The target is a phage tail assembly protein from Enterobacterales.

Target sequence: MSEKNVITLTIGGTDVQFAPTLQAYNKCLNESARDEDIVGAVATYLKRIVVPESRDALARLLLMPGLGAQVAKKINELYAPTVEIEVKA

Starting nanobody, numbered sequentially rather than by an antibody scheme: QWQLVESGGGLVQAGGSLRLSCTASGFTVSKYATGWYRQTAGNEREWVAFIYARGSISYADSVEGRFTISRDNAKNTVYLQMNSLKPEDTAVYYCAALKVLPFTFDSYYYWGQGTPVTVSS

Backbone model:
Amino acid sequence: MSEKNVITLTIGGTDVQFAPTLQAYNKCLNESARDEDIVGAVATYLKRIVVPESRDALARLLLMPGLGAQVAKKINELYAPTVEIEVKA
Amino acid sequence: QWQLVESGGGLVQAGGSLRLSCTASGFTVSKYATGWYRQTAGNEREWVAFIYARGSISYADSVEGRFTISRDNAKNTVYLQMNSLKPEDTAVYYCAALKVLPFTFDSYYYWGQGTPVTVSS
Repeated sequence: MSEKNVITLTIGGTDVQFAPTLQAYNKCLNESARDEDIVGAVATYLKRIVVPESRDALARLLLMPGLGAQVAKKINELYAPTVEIEVKA
Repeated sequence: QWQLVESGGGLVQAGGSLRLSCTASGFTVSKYATGWYRQTAGNEREWVAFIYARGSISYADSVEGRFTISRDNAKNTVYLQMNSLKPEDTAVYYCAALKVLPFTFDSYYYWGQGTPVTVSS
């Protein structure tokens, strides 16, 4: 959506930029829960959110087994930060 | 529990061929990314070839065109056909399966015991 939400990750010495959205994030969660092909669902998610300038870099990196899941995990940590939740007495 | 058992390693002359097998139990190879890594003494394991749940295949540049990964779902087995072997292909070859958890995308590799391959010049 907005370039203000761009996340840059350095992966194996290469910078790759992503612009995650809530819609793409929720679609990835739904596909991964439904299809059992979580590796495929993650690759599809990353392709949806990668900025155009980083598409070729991402395509090469996704050839490596397991890298997509590591990238998605890092994006999730930055996109959905932890907050304190307390129960009122 | 997930288990992987390799076989088919051995000694072969340069230019020769070997076929490695990896039989899985505890999971179905058609549902998880499964493949091969290799390791020389004193070095980290390097990926060689993987076949993914939907059937797509990736090879490391150093083996593409010489190695072929395949899957027999009825036997729950993944194969690595290694042709035109070179001395630099000498390594212990490990079968590996990748499990990725939903939501967190935490990743876990499961490894076989390894099967040694020696390519003599």

All structures and effects of substitutions described here were computational predictions, not measurements.

## Design 1: F50H

F50, in the binder's CDR2 loop, rested against target P65. Replacing it with histidine gave a predicted loss of binding, and the starting nanobody remained the parent sequence. The variant could not be placed reliably on the target, so its contacts were unknown. Proline rings stack well on aromatic faces, and the smaller, more polar histidine may have been a poorer partner.

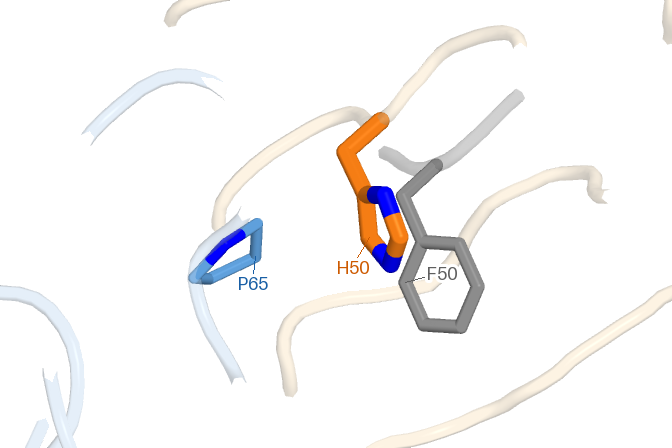
F50H beside target P65, with the old side chain in gray, the new one in orange and the target in blue. The close-ups each come from a single predicted structure, whose polar contacts are dashed; the text counts only contacts that most of the models share.

## Design 2: V100F

V100, in CDR3, sat among the nonpolar target residues I38, V39 and A69. Phenylalanine here was predicted to impair binding severely and was not kept. No dependable binding arrangement emerged, plausibly because a space suited to valine could not hold an aromatic ring.

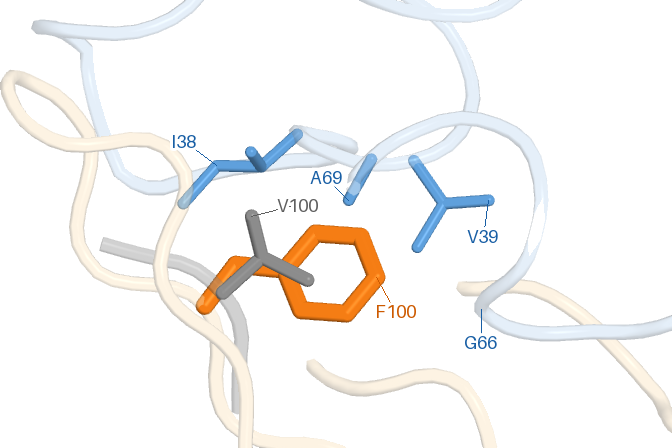
V100F with target I38, V39, G66 and A69.

## Design 3: P102R

Arginine replaced P102, a CDR3 residue that touched target I38. The result was a better predicted binder, which became the parent sequence.

R102 lay along target L29, S32 and A33 and hydrogen-bonded to the backbone of L29. Other binder residues gained contacts too: L98 met target V39, F105 met target Y25, and F103 formed a backbone hydrogen bond with Y25. Arginine's long stem and hydrogen-donating tip probably suited this helix, and removing the rigid proline may also have let the loop settle.

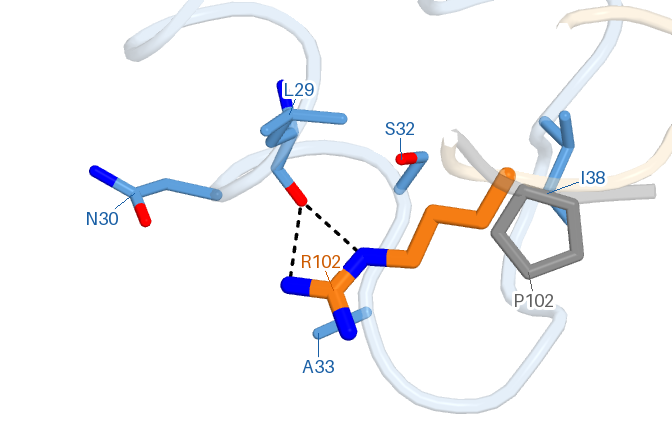
P102R with target L29, S32, A33 and I38.

## Design 4: Y52R/F105I/D106L

Three binder residues changed together. Y52 in CDR2 had touched target V39. In CDR3, F105 had occupied a pocket formed by target Y25, C28, V42, A72, K73 and N76, while D106 had made a salt bridge with K73.

The combination brought a large predicted loss and was discarded. With no credible complex to inspect, the damage could not be assigned to any one substitution, although giving up two aromatic rings and a charge pair was a likely cause.

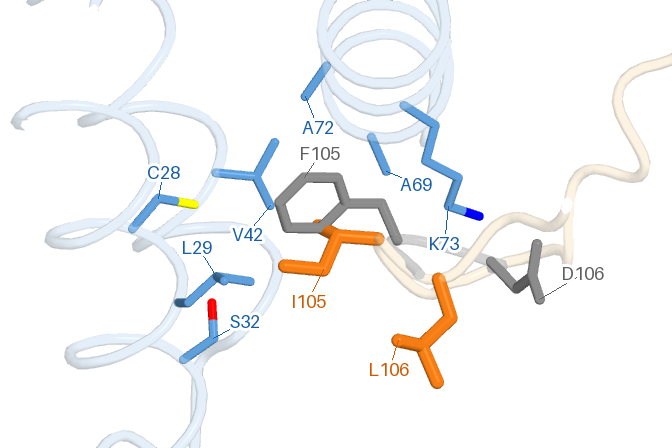
F105I and D106L with target residues including C28, V42, A72 and K73.

## Design 5: R54K/I57T/F103Y

In CDR2, R54 had formed a salt bridge with target D37, and I57 had no consistent partner. F103, in CDR3, had leaned on target L29 and made a backbone hydrogen bond with Y25. Changing them to lysine, threonine and tyrosine was predicted to improve binding, and all three substitutions entered the parent sequence.

K54 still touched D37 but without the salt bridge, T57 made no regular contact, and Y103 preserved both interactions of F103. Elsewhere, binder A33 came against target V39. These modest shifts did not clearly explain the gain, and no single substitution could be credited.

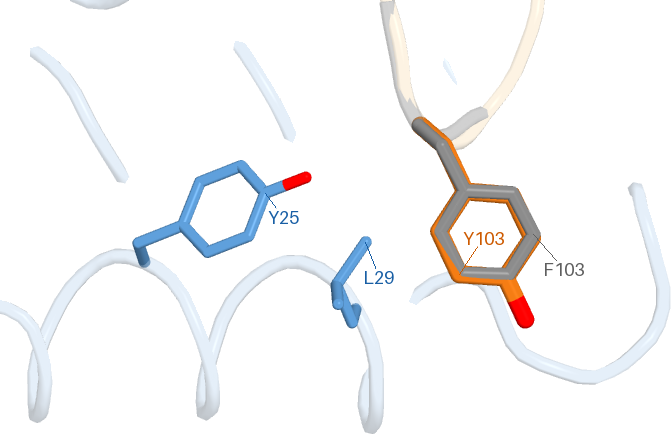
F103Y beside target Y25 and L29.

## Design 6: F105W

Tryptophan took the place of binder F105, which was surrounded by target Y25, C28, V42, A72, K73 and N76. This made a poorer predicted binder, so phenylalanine stayed. W105 retained most of those neighbours and reached target Y45 instead of N76, but binder Y103 lost its backbone hydrogen bond with Y25. The larger ring may have fitted only by displacing the adjacent stretch of CDR3.

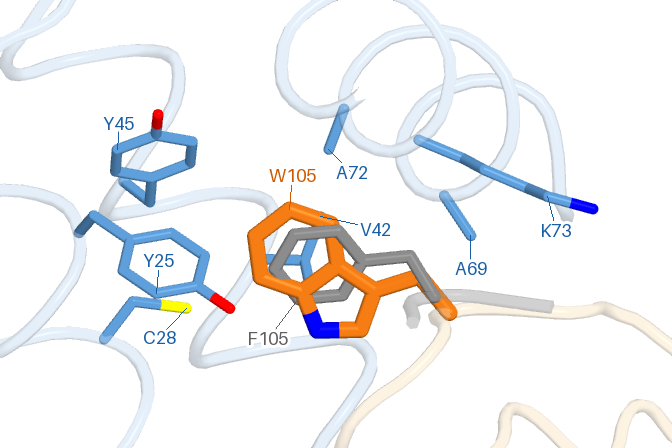
F105W among target residues including Y25, C28, V42, Y45 and A72.

## Design 7: S58V

S58, in CDR2, hydrogen-bonded to the backbone of target L63. A predicted loss followed its replacement by valine, leaving the parent sequence unchanged. V58 only grazed L63, and binder framework residue Y37 lost contact with target P65, although binder K54 gained a salt bridge with target D37. Valine has no hydroxyl, so the missing hydrogen bond was the simplest explanation.

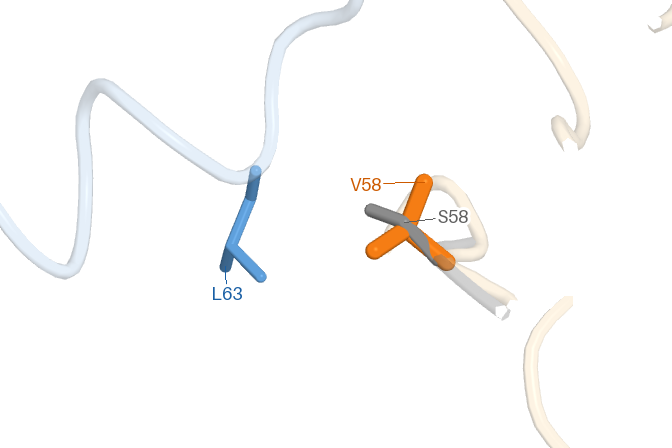
S58V beside target L63.

## Design 8: F105T

Binder F105, whose ring spanned the pocket from target Y25 and C28 to V42, A72, K73 and N76, became threonine. Predicted binding fell sharply, and the substitution was dropped.

T105 hydrogen-bonded to the backbone of target A69 and K73 but packed only against A72, and binder A33 separated from target V39. The new polar contacts apparently could not make up for leaving a largely hydrophobic pocket unfilled.

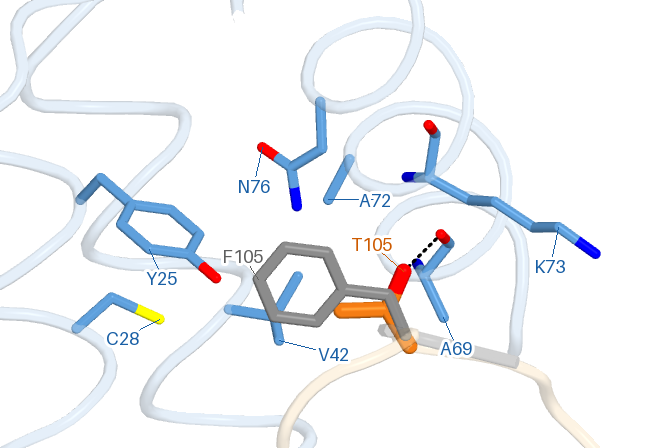
F105T with target Y25, C28, V42, A69, A72, K73 and N76.

## Design 9: K31Y/V100W/R102I

K31, in CDR1, had touched target E36. In CDR3, V100 had nestled against target I38, V39 and A69, and R102 had run along target L29, S32 and A33, hydrogen-bonding to the first two. With tyrosine, tryptophan and isoleucine in their places, the design was a far poorer predicted binder and was set aside.

Its position on the target was uncertain. Crowding by W100 would fit the earlier V100F result, but isoleucine also lacks arginine's hydrogen-bonding groups, and tyrosine removed a positive charge beside E36. These effects could not be separated.

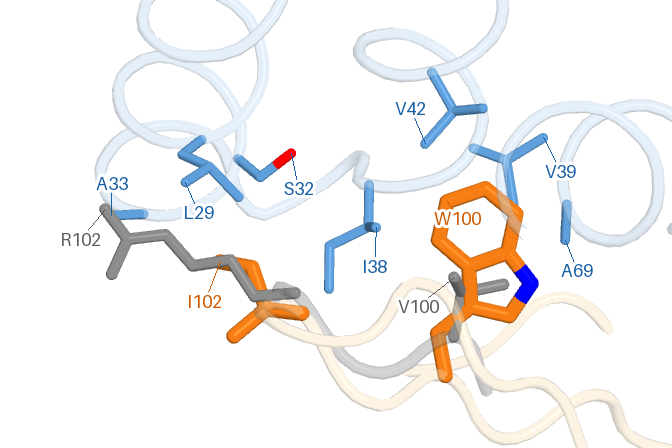
R102I and V100W with target L29, S32, A33, I38, V39, V42 and A69.

## Design 10: F105Y

This substitution added a hydroxyl to binder F105, the ring enclosed by target Y25, C28, V42, A72, K73 and N76. It was predicted to impair binding and was not adopted.

Y105 touched target V42, A69, A72 and K73, losing Y25, C28 and N76. Binder R102 traded its packing against target L29 for I38, and binder Y103 lost its backbone hydrogen bond with Y25. Burying a hydroxyl without a partner is costly, which may have shifted the ring and the loop with it.

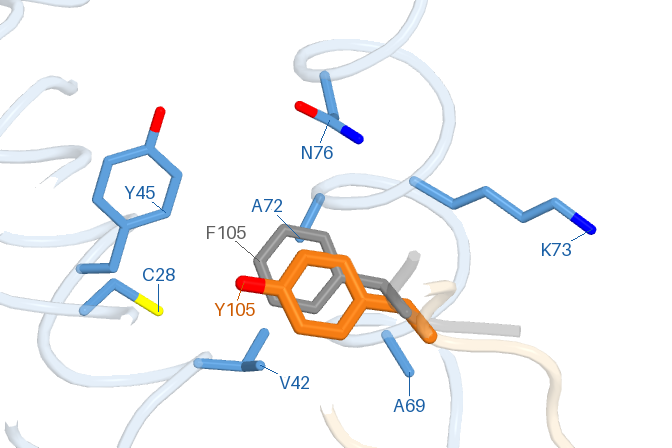
F105Y among target residues including V42, A69, A72 and K73.

## Design 11: R102H

Binder R102 contacted target L29, S32 and A33, with hydrogen bonds to the L29 and S32 backbone and to the S32 side chain. Histidine produced a predicted loss, so arginine was retained.

H102 still touched S32 and A33 and hydrogen-bonded to S32, but the backbone bonds and the L29 contact disappeared. Binder F105 picked up target L29 and I38, while binder A33 left target V39. Histidine probably lacked the reach and the hydrogen donors to engage the helix as arginine had.

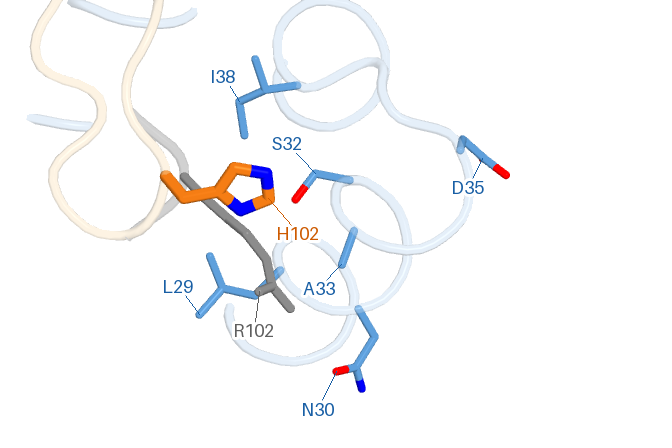
R102H with target residues including L29, S32 and A33.

## Design 12: A53Y

The small CDR2 residue A53, which lay against target D37, was enlarged to tyrosine. Predicted binding was essentially unchanged, and the parent sequence kept alanine. Y53 reached target E36 as well as D37, and binder F105 gained target I38. However, binder A33 and L98 both lost target V39, and R102 no longer packed against target L29. There seemed to be room for a ring beside this target loop, with gains and losses perhaps cancelling.

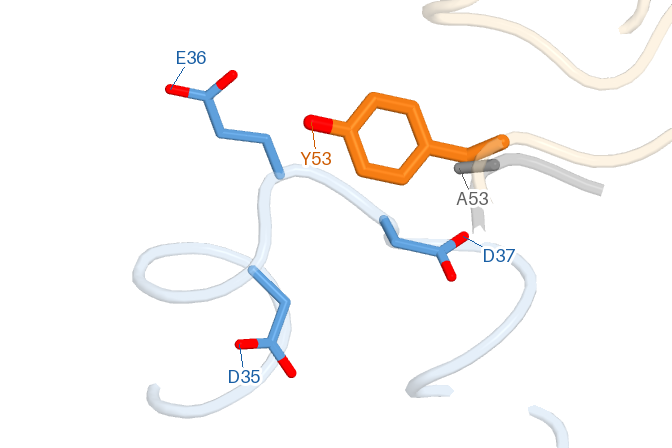
A53Y beside target D35, E36 and D37.

## Design 13: V100F

Phenylalanine again replaced binder V100, which still contacted target I38, V39 and A69, this time in a parent sequence carrying R54K/I57T/P102R/F103Y. The predicted loss was again large, and valine stayed. As before, no trustworthy complex was obtained, suggesting that the intervening substitutions had opened no extra room here.

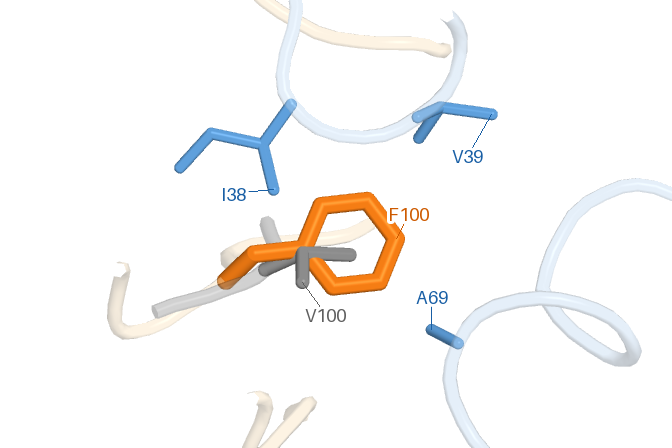
V100F with target I38, V39 and A69.

## Design 14: R102Y

Tyrosine was substituted for binder R102, which had packed and hydrogen-bonded along the target helix bearing L29, S32 and A33. This design was a much poorer predicted binder and went no further. Its contacts could not be established, but a broad, rigid ring may have been unable to follow the helix surface as a flexible arginine could.

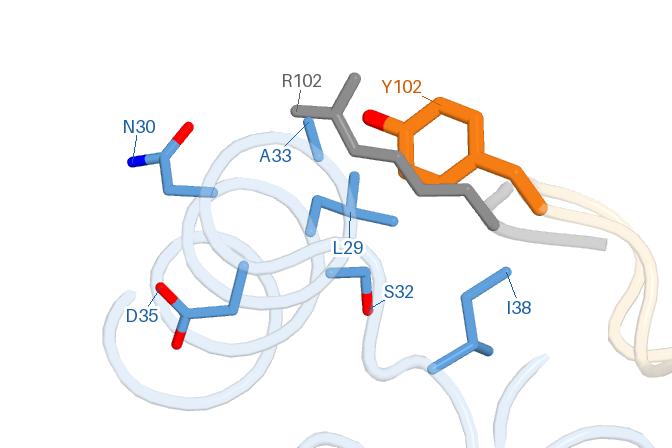
R102Y with target residues including L29, S32, A33 and I38.

## Design 15: T104W

T104, in CDR3, only brushed target K73. Tryptophan at this position was predicted to impair binding and was not carried forward. W104 rested on target N76 and binder K54 formed a salt bridge with target D37, while binder A33 lost target V39. These contacts offered no clear reason for the loss, a reminder that added contacts need not improve a design.

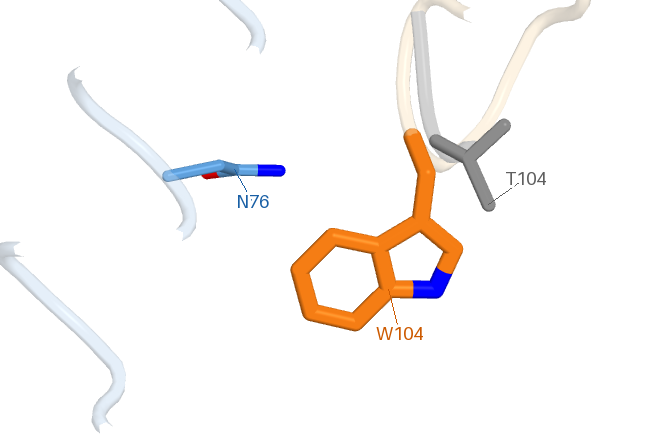
T104W beside target N76.

## Design 16: Y32G

Binder Y32, in CDR1, had no persistent contact with the target, and glycine removed its side chain entirely. The change gave a predicted gain and joined the parent sequence.

G32 had no regular target partner either, but binder L98 now reached target G66. The effect was presumably indirect: losing the ring, or gaining backbone flexibility, may have helped CDR3 sit against the target. The contacts alone did not settle this.

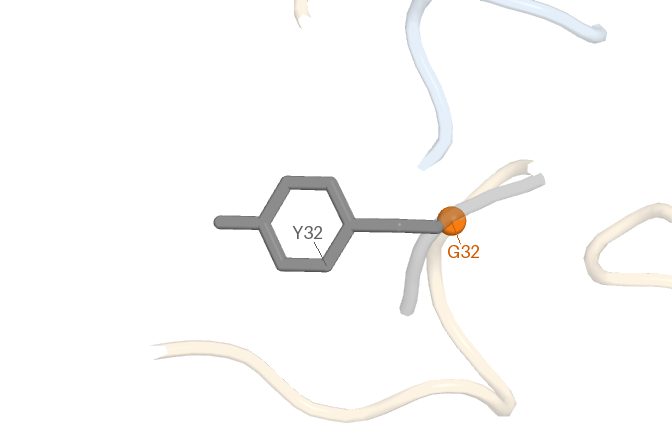
Y32G in the binder, with no target residue near enough to be drawn.

## Design 17: L98V

L98, in CDR3, bridged target V39 and G66. Shortening it to valine was predicted to impair binding greatly, so leucine remained. V98 kept G66 but lost V39, and a new hydrogen bond from binder Y52 to the backbone of target L63 did not compensate. Leucine's reach probably mattered. Since A53Y had broken the same V39 contact without a net penalty, valine's branching close to the backbone may also have disturbed the loop.

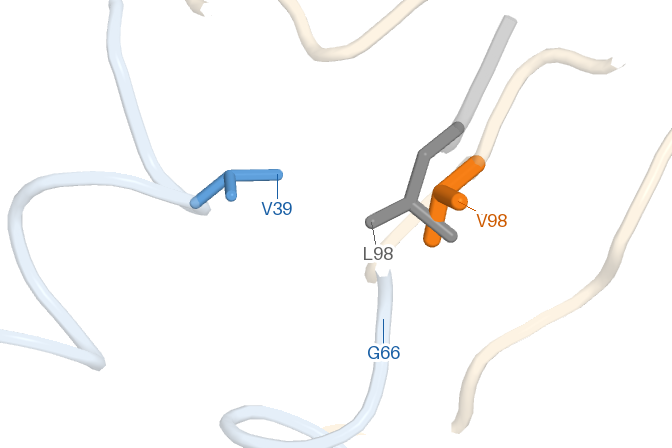
L98V with target V39 and G66.

## Design 18: S107F

S107, in CDR3, made only glancing contact with target A69 and Q70. Exchanging it for phenylalanine yielded a poorer predicted binder, and serine was kept. F107 lay against target A69, Q70 and K73, so the contacts did not account for the loss. A bulky nonpolar ring may simply have been ill suited to this partly polar edge.

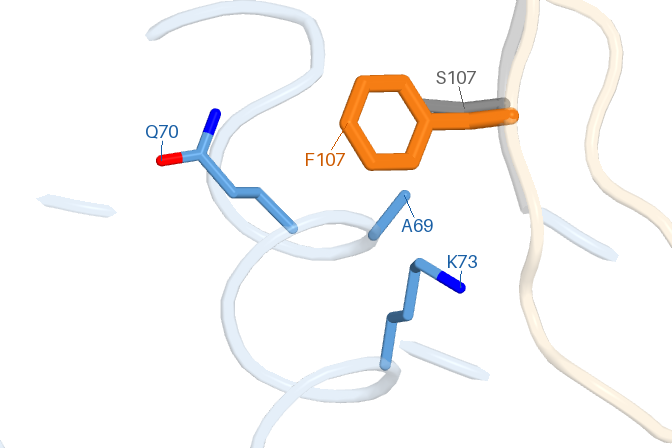
S107F beside target A69, Q70 and K73.

## The resulting nanobody

Design 16 was the best overall. It carried Y32G/R54K/I57T/P102R/F103Y and was a far better predicted binder than the starting nanobody, with a confidently modelled interface.

Final sequence: QWQLVESGGGLVQAGGSLRLSCTASGFTVSKGATGWYRQTAGNEREWVAFIYAKGSTSYADSVEGRFTISRDNAKNTVYLQMNSLKPEDTAVYYCAALKVLRYTFDSYYYWGQGTPVTVSS

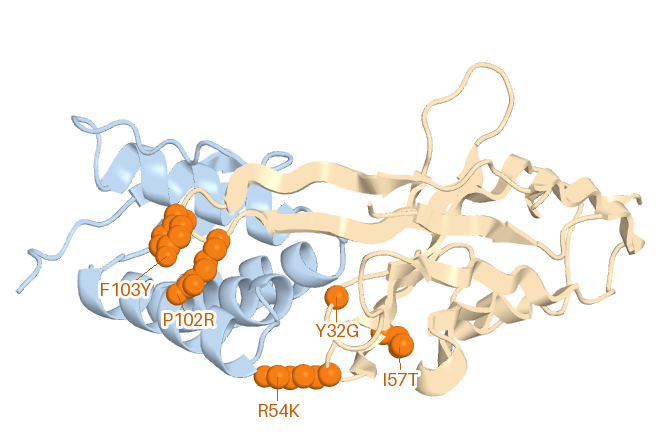
The whole final complex, with the target in pale blue, the binder in pale orange and the side chains that differ from the start as orange spheres.

## What this target wants from a binder

The predictions favored a CDR3 whose nonpolar side chains closely matched the spaces between the target's helices. That meant leucine at binder position 98 against target V39 and G66, compact valine at 100 against I38 and A69, and phenylalanine at 105 in the pocket lined by Y25, C28, V42, A72 and K73. At binder position 102 they favored arginine, long and able to hydrogen-bond along the target helix near L29 and S32.

Around this core, the predictions preferred binder F50 against target P65 and the hydroxyl of binder S58 at the target L63 backbone, with glycine at binder position 32 apparently helping indirectly. The best design also paired binder K31 and D106 with target E36 and K73, and set binder W47, Y52 and Y103 against target P65, V39 and L29, respectively, although none of these was tested alone.

The largest predicted losses from single substitutions came from a bulky ring at 100, tyrosine at 102, or shorter side chains at 98 and 105. Enlarging the ring at 105 or giving it a hydroxyl was also unfavorable, as were histidine at 102 and large aromatics at 104 and 107. Position 53 tolerated extra bulk without benefit. Overall, the predictions rewarded a close fit more than added size.